# Nanobody substitutions against a Vibrio HigA2-like helix-turn-helix domain-containing protein

Target sequence: MNDEKIKQELQKIIKNEYDCSKLVQREFAELLCKKQSRLCGILNNSIGTISISSLLDLVIKIGWKVETKSNSTSRYGFTLKRDSEKYREWKKGVAKMKRLRTAKTT

Starting nanobody, numbered sequentially along the chain: QVQLVESGGGLVQAGGSLRLSCAASRSSFNFLIMGWYRQAPGKQRELVADILLELSINYADSVKGRFTIARDNAKNTAYLQMNSLKPEDTAVYYCNAPRGLDPEDALWGQGTQVTVSS

Modelled complex:
Amino acid sequence: MNDEKIKQELQKIIKNEYDCSKLVQREFAELLCKKQSRLCGILNNSIGTISISSLLDLVIKIGWKVETKSNSTSRYGFTLKRDSEKYREWKKGVAKMKRLRTAKTT
Amino acid sequence: QVQLVESGGGLVQAGGSLRLSCAASRSSFNFLIMGWYRQAPGKQRELVADILLELSINYADSVKGRFTIARDNAKNTAYLQMNSLKPEDTAVYYCNAPRGLDPEDALWGQGTQVTVSS
């Protein structure tokens, strides 16, 4: 029930970063260490077979950290917080991917 | 250019309530995080509350149980309901909406004054 909503919300985070990155799907998938076909499904909200744990792993790579709360009035038992250092590392990877794109010409 | 516009500040007696609103000037933007910070005279700006999509809400310890953050994603609007107000809550309240995780890409409102008299 709520698992599908959680997946949809996590997908929104991944899609937002894909849009902001200006990478093509192949580059974004490579940076996440995922097959392009898997990423294509995620970006098109075809996520019924994808676990919440798998989506969280991707969100963490982008620059979020997962925190468990002992008083979980949240329906999910966790929160996401910004991880500025990891996000800066992610952005460096994005920039490197774009440089490799231009280096492949000729 | 997208701007954030705060409203709902003012003067209120201790124990009273106020509701702040923050709306984006263009409704076509979707923000992952919307939030409120406050700054009292001579103090550092501090997080009051933020909300990530429909997944996660975070409150400063000093406001837990008294303040409630909500958002309306269709209107790109965040709300801060402030109950049981104390003189210590007196500050300029700022809306914040980062476009991603980089704080330097965040949009800030101009601020709205909240004054709580005893």

All structures and outcomes were computed from models of the complex, and none was measured.

## Trial 1: E54S/I57T/L101R

E54S/I57T/L101R had a predicted consequence for complex formation: a loss against the starting design. In CDR2, E54 had formed a salt bridge with target K5, while I57 had no lasting contact. In CDR3, L101 had rested against target G63, W64, R82 and Y87. The variant could not be placed reliably, and no single substitution could be blamed.

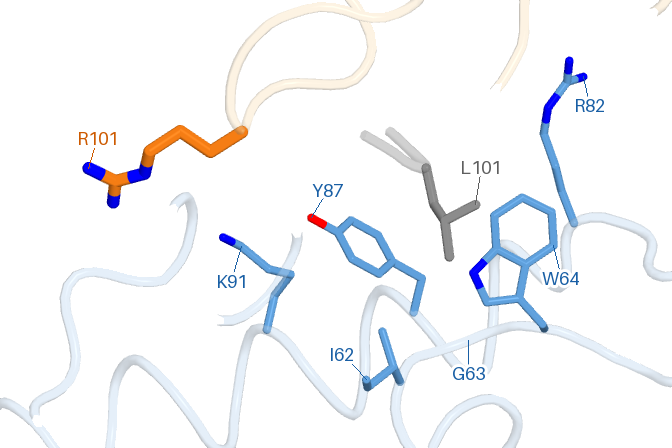
L101R overlaid on the earlier pose near target W64, R82 and Y87, with the old side chain gray, the new one orange and target residues blue. In every panel, a dashed line is a polar contact in that particular model; the text counts only contacts that most of the models share.

## Trial 2: F29S

Predicted binding of the F29S variant fell below that of the best design so far. F29, in CDR1, had made no consistent contact with the target, so the contacts did not explain why serine left the pose uncertain.

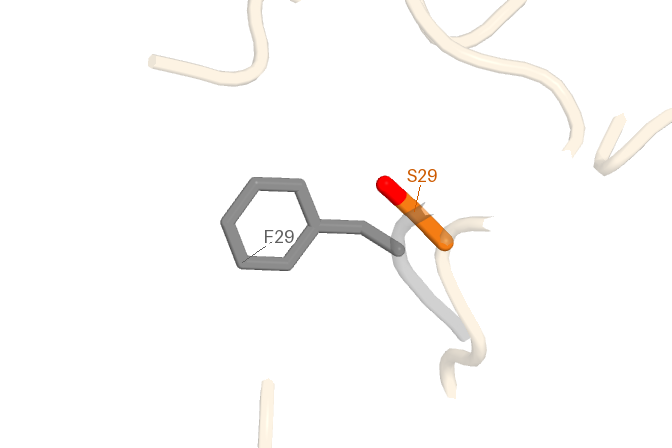
F29S, with no target residue near enough to draw.

## Trial 3: L32H/D50L/E54D

In simulations, L32H/D50L/E54D was predicted to bind less favorably than the best design so far and found no dependable pose. L32, in CDR1, had packed against target I13 and N16, and D50, in CDR2, had paired with target R82. Leucine cannot form that salt bridge, and the shorter D54 might not have reached target K5, but these effects were not separated.

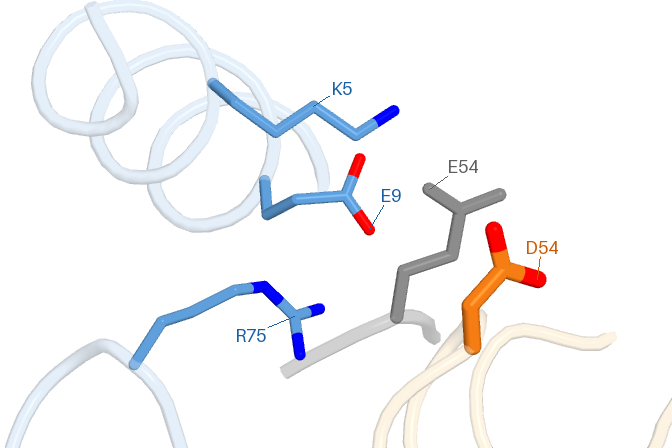
E54D overlaid on the earlier pose near target K5, E9 and R75.

## Trial 4: D50Y/L55N/N58E

D50Y/L55N/N58E brought a predicted loss in complex formation, with no trustworthy pose. In CDR2, L55 had lain against target E9 and L10, and N58 against target K81. Removing the charge opposite target R82 was again a possible cause, as was making position 55 polar.

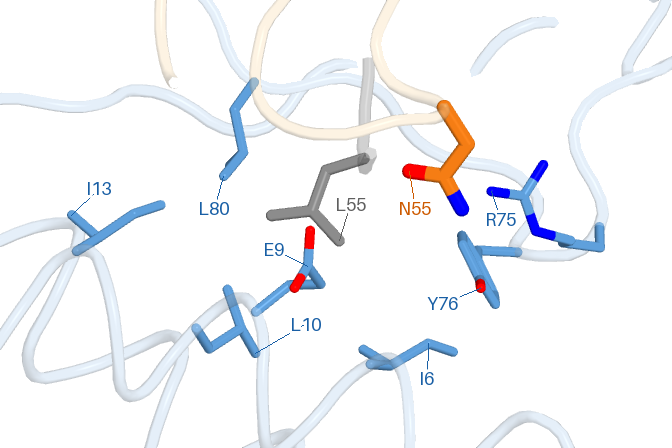
L55N overlaid on the earlier pose near target E9, L10 and I13.

## Trial 5: F29S/D50E/P98Q

For F29S/D50E/P98Q, the computed result was a gain in binding, and all three substitutions were carried forward. E50 kept the salt bridge with target R82. In CDR3, P98 had only grazed that arginine, whereas Q98 hydrogen-bonded to it. S29 made no persistent contact and had been unfavorable alone, which suggested that the gain came from the polar partners around R82, though neither was isolated.

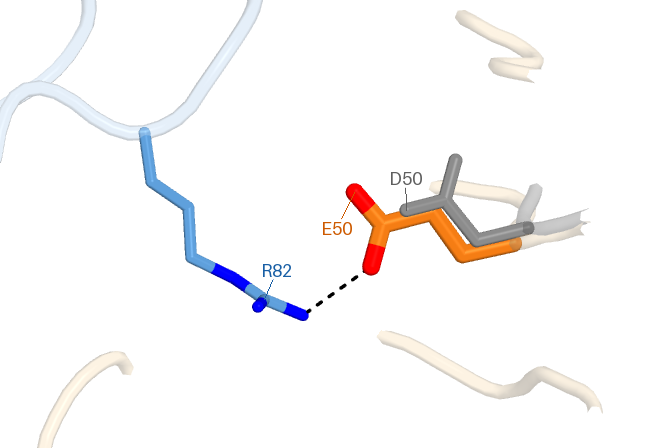
D50E beside target R82.

## Trial 6: L32P/L53I/I57V

The modelled L32P/L53I/I57V variant bound far less favorably than the best design so far, and its position was unresolved. L32 and the CDR2 residue L53 had both packed on target I13, while I57 only skimmed the target. Proline restricts the backbone and isoleucine branches close to it, so either might have spoiled the fit against that helix.

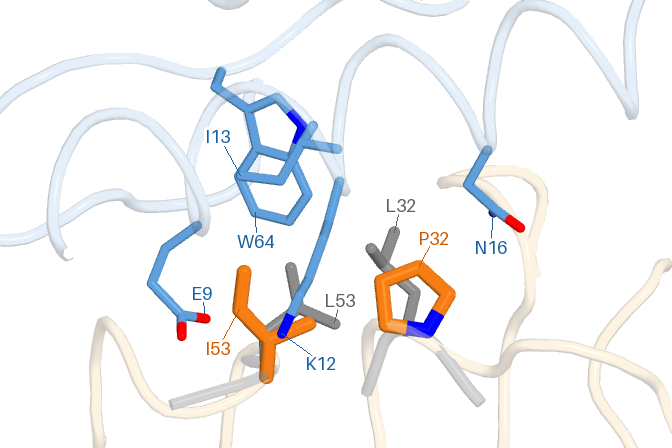
L53I and L32P near target E9, I13 and N16.

## Trial 7: L52M/Y59L/L101I

L52M/Y59L/L101I caused a large predicted loss and yielded no reliable pose. In CDR2, L52 had sat among target I13, W64 and L80, and Y59 against target T73. L101 had covered the patch around target W64 and Y87. All the replacements were hydrophobic, suggesting that shape mattered at one or more of these sites.

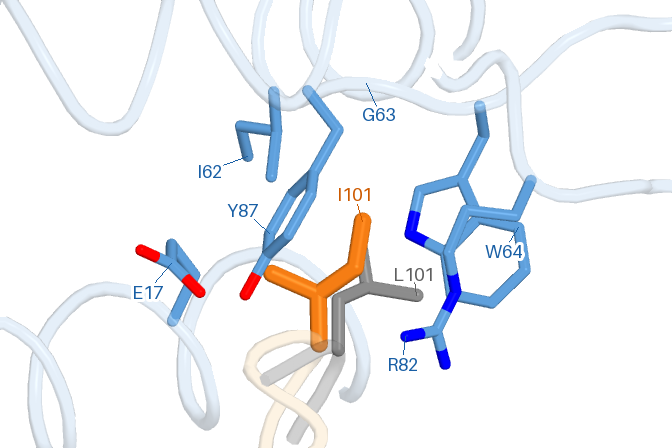
L101I near target I62, W64, R82 and Y87.

## Trial 8: L32Y

Predicted binding of L32Y was far below that of the best design so far. Leucine had fitted against target I13 and N16, but with tyrosine the complex could not be modelled with confidence. The aromatic ring probably suited this spot on the helix poorly.

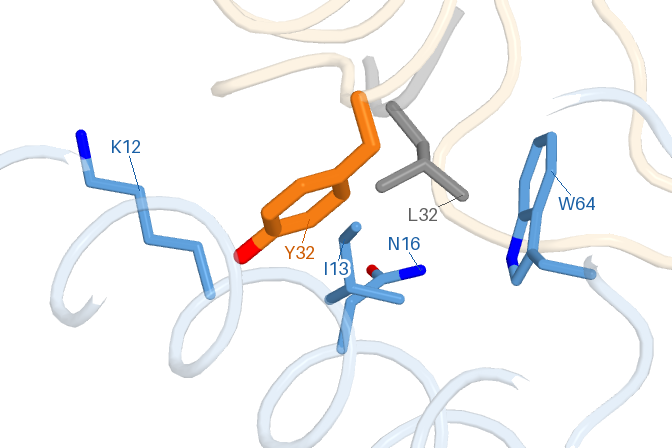
L32Y near target K12, I13, N16 and W64.

## Trial 9: F31I

In simulations, F31I was predicted to bind about as favorably as the best design so far, and it was not kept. Neither side chain at this CDR1 position held a contact with the target, consistent with the lack of effect.

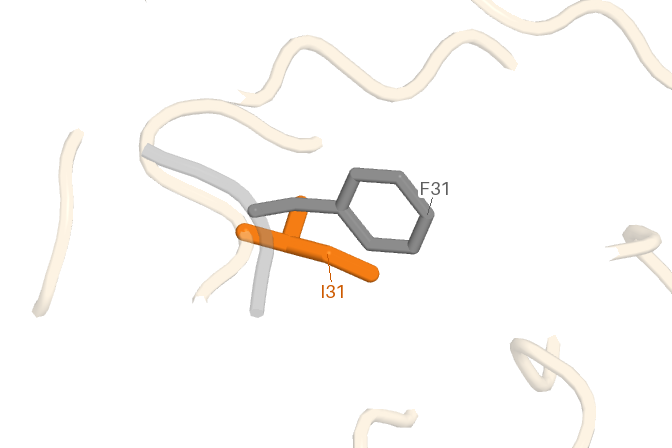
F31I, with no target residue within drawing range.

## Trial 10: L101R

L101R gave a predicted gain in complex formation and was carried forward. Arginine preserved leucine's packing on target W64, R82 and Y87. It added hydrogen bonds to the backbone of target G63 and D83, and from its own backbone to target E17. A long nonpolar stem with a polar tip apparently suited this site, despite the like charge of R82.

Elsewhere, binder N30 gained hydrogen bonds to target N16, while L32 lost contact with N16, and binder N58 with target L80 and K81. L101R had also been part of the unfavorable first trial, but with other substitutions and in an earlier design.

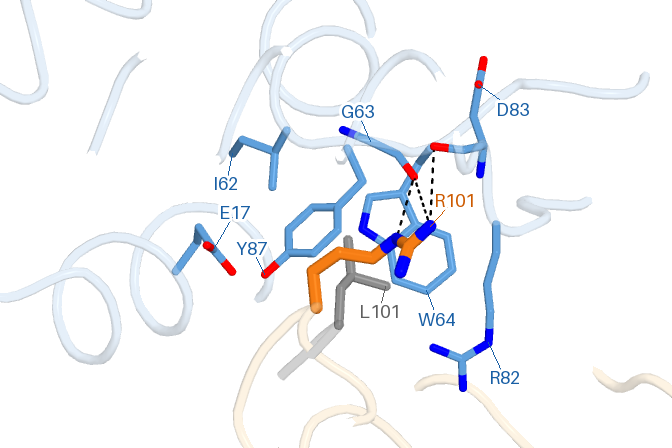
L101R among target E17, G63, W64, R82, D83 and Y87.

## Trial 11: E54R

For E54R, the computed result was rough parity with the best design so far, which was retained. The salt bridge with target K5 gave way to neighboring like charges, but arginine packed on target E9, removed the repulsion there and kept the backbone hydrogen bond to it. Between oppositely charged neighbors, the effects plausibly cancelled.

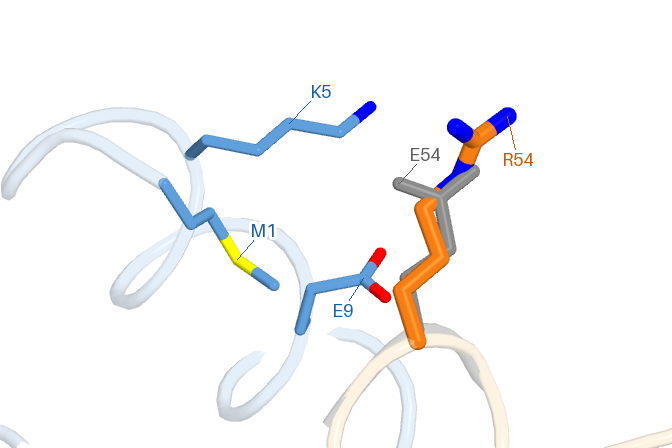
E54R near target M1, K5 and E9.

## Trial 12: L32R/E54N/D102L

The modelled L32R/E54N/D102L variant bound far less favorably and had no credible pose. It replaced the leucine on target I13 with a charged residue and removed the salt bridges from E54 to target K5 and from D102, in CDR3, to target K91. Since the K5 bridge had just appeared dispensable, the other substitutions were likelier causes.

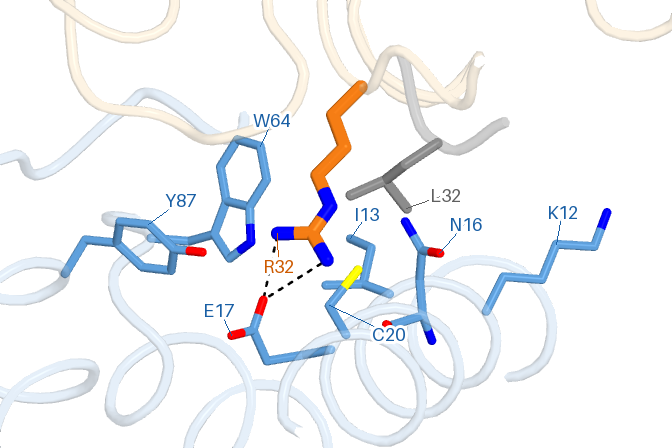
L32R near target I13, N16, E17 and W64.

## Trial 13: I33T

I33T produced a predicted gain in complex formation and was carried forward. In CDR1, I33 had packed on target W64, whereas T33 hydrogen-bonded to target R82. Binder N58 regained its contacts with target L80 and K81, and binder P103 settled against target Y87. A small hydroxyl-bearing side chain seemed to serve better than a hydrophobic one beside the charged tip of R82.

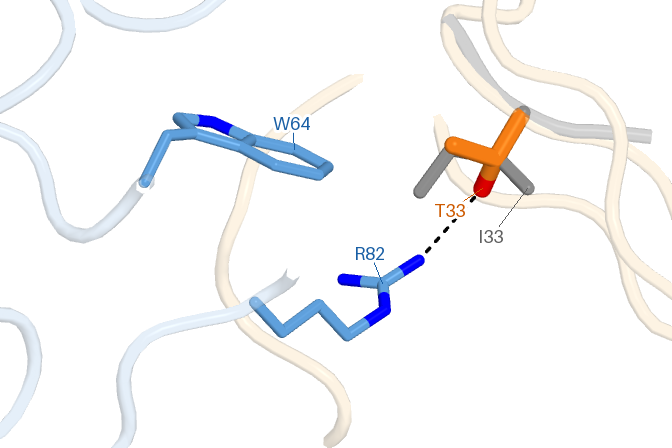
I33T beside target W64 and R82.

## Trial 14: F31I

Predicted binding of F31I this time fell below that of the best design so far. F31 now brushed target N16, which isoleucine did not. Binder R101 lost its hydrogen bond to target D83, and binder D102 and P103 stopped packing on target Y87. The cost may therefore have been indirect, through a shift in CDR3.

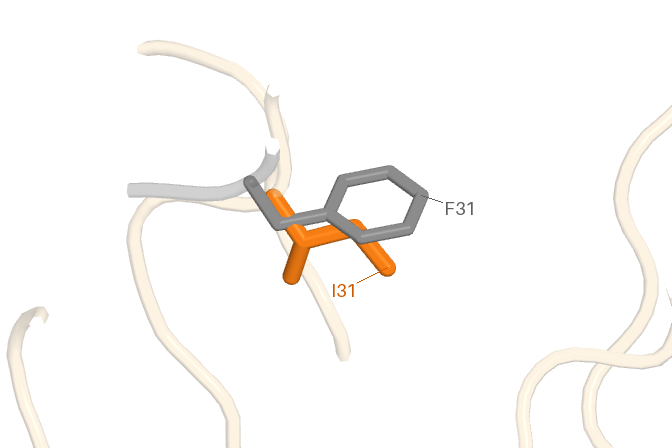
F31I, with no target residue close enough to show.

## Trial 15: I57T

In simulations, I57T was predicted to bind about as favorably as the best design so far, and it was not adopted. Both side chains only skimmed target T79, suggesting a peripheral position. Binder D102 and P103 again lost their packing on target Y87, so that loss alone probably did not explain the preceding result.

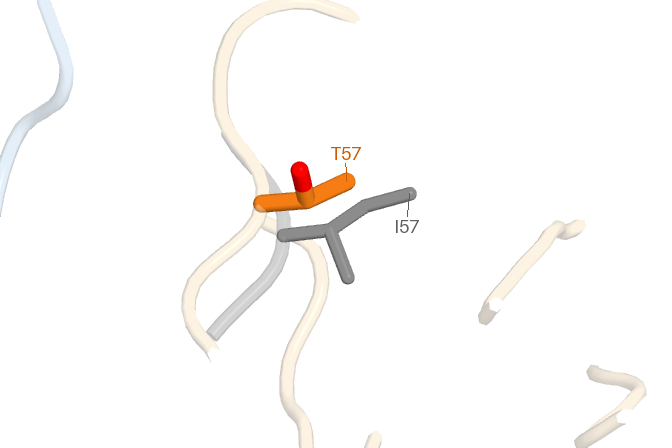
I57T, with no target residue near enough to draw.

## Trial 16: F31L

F31L made essentially no predicted difference to complex formation and was not kept. Leucine also gave up the faint contact with target N16, which therefore seemed unimportant. Isoleucine's branching near the backbone might have been its drawback, although the earlier design had tolerated it.

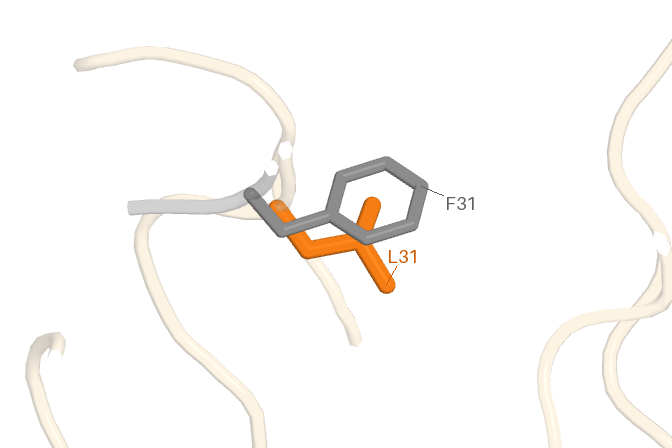
F31L, with no target residue within drawing range.

## Trial 17: G100L

For G100L, the computed result was a large loss in binding, without a reliable pose. G100, in CDR3, had lightly touched target E17 and C20. Leucine may have crowded that helix or prevented a loop conformation that needed glycine.

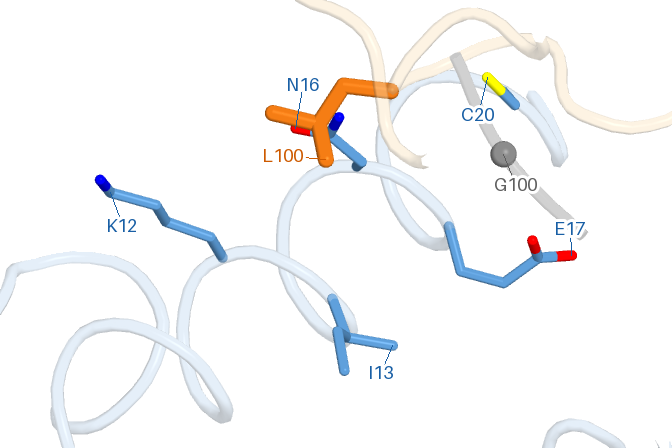
G100L overlaid on the earlier pose near target N16, E17 and C20.

## The best design and what the target favors

The best design overall carried F29S/I33T/D50E/P98Q/L101R. It had a confidently modelled interface and was predicted to bind far better than the starting nanobody.

Final sequence: QVQLVESGGGLVQAGGSLRLSCAASRSSSNFLTMGWYRQAPGKQRELVAEILLELSINYADSVKGRFTIARDNAKNTAYLQMNSLKPEDTAVYYCNAQRGRDPEDALWGQGTQVTVSS

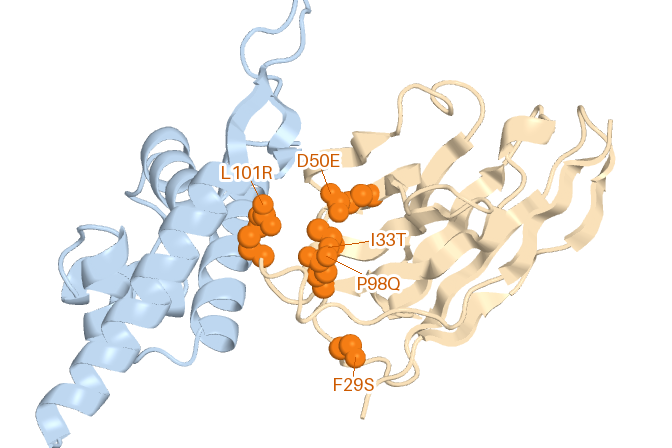
The whole final complex, with the target pale blue, the binder pale orange and the substituted side chains as orange spheres.

The predictions favored surrounding target R82 with polar partners: an acid at binder position 50 and hydrogen-bonding side chains in T33 and Q98. At binder position 101 they favored arginine, which packed on target W64 and Y87 while bonding to the nearby backbone.

They also favored keeping the binder's leucines, with L32 on target I13, L52 among target I13, W64 and L80, and L53 and L55 along the helix at target E9. Of these, only position 32 was changed alone. Binder N30 and R99 hydrogen-bonded to target N16, and binder S56 and N58 to the strand backbone at target L80, though their contributions were not isolated. Binder position 54 accepted either charge, 57 accepted threonine, and 31 accepted leucine.

The clearest substitutions to avoid were tyrosine at binder position 32 and leucine in place of G100, with a smaller predicted cost for isoleucine at 31 in the final design. Removing the acid at 50 also looked unfavorable, but was tried only alongside other substitutions.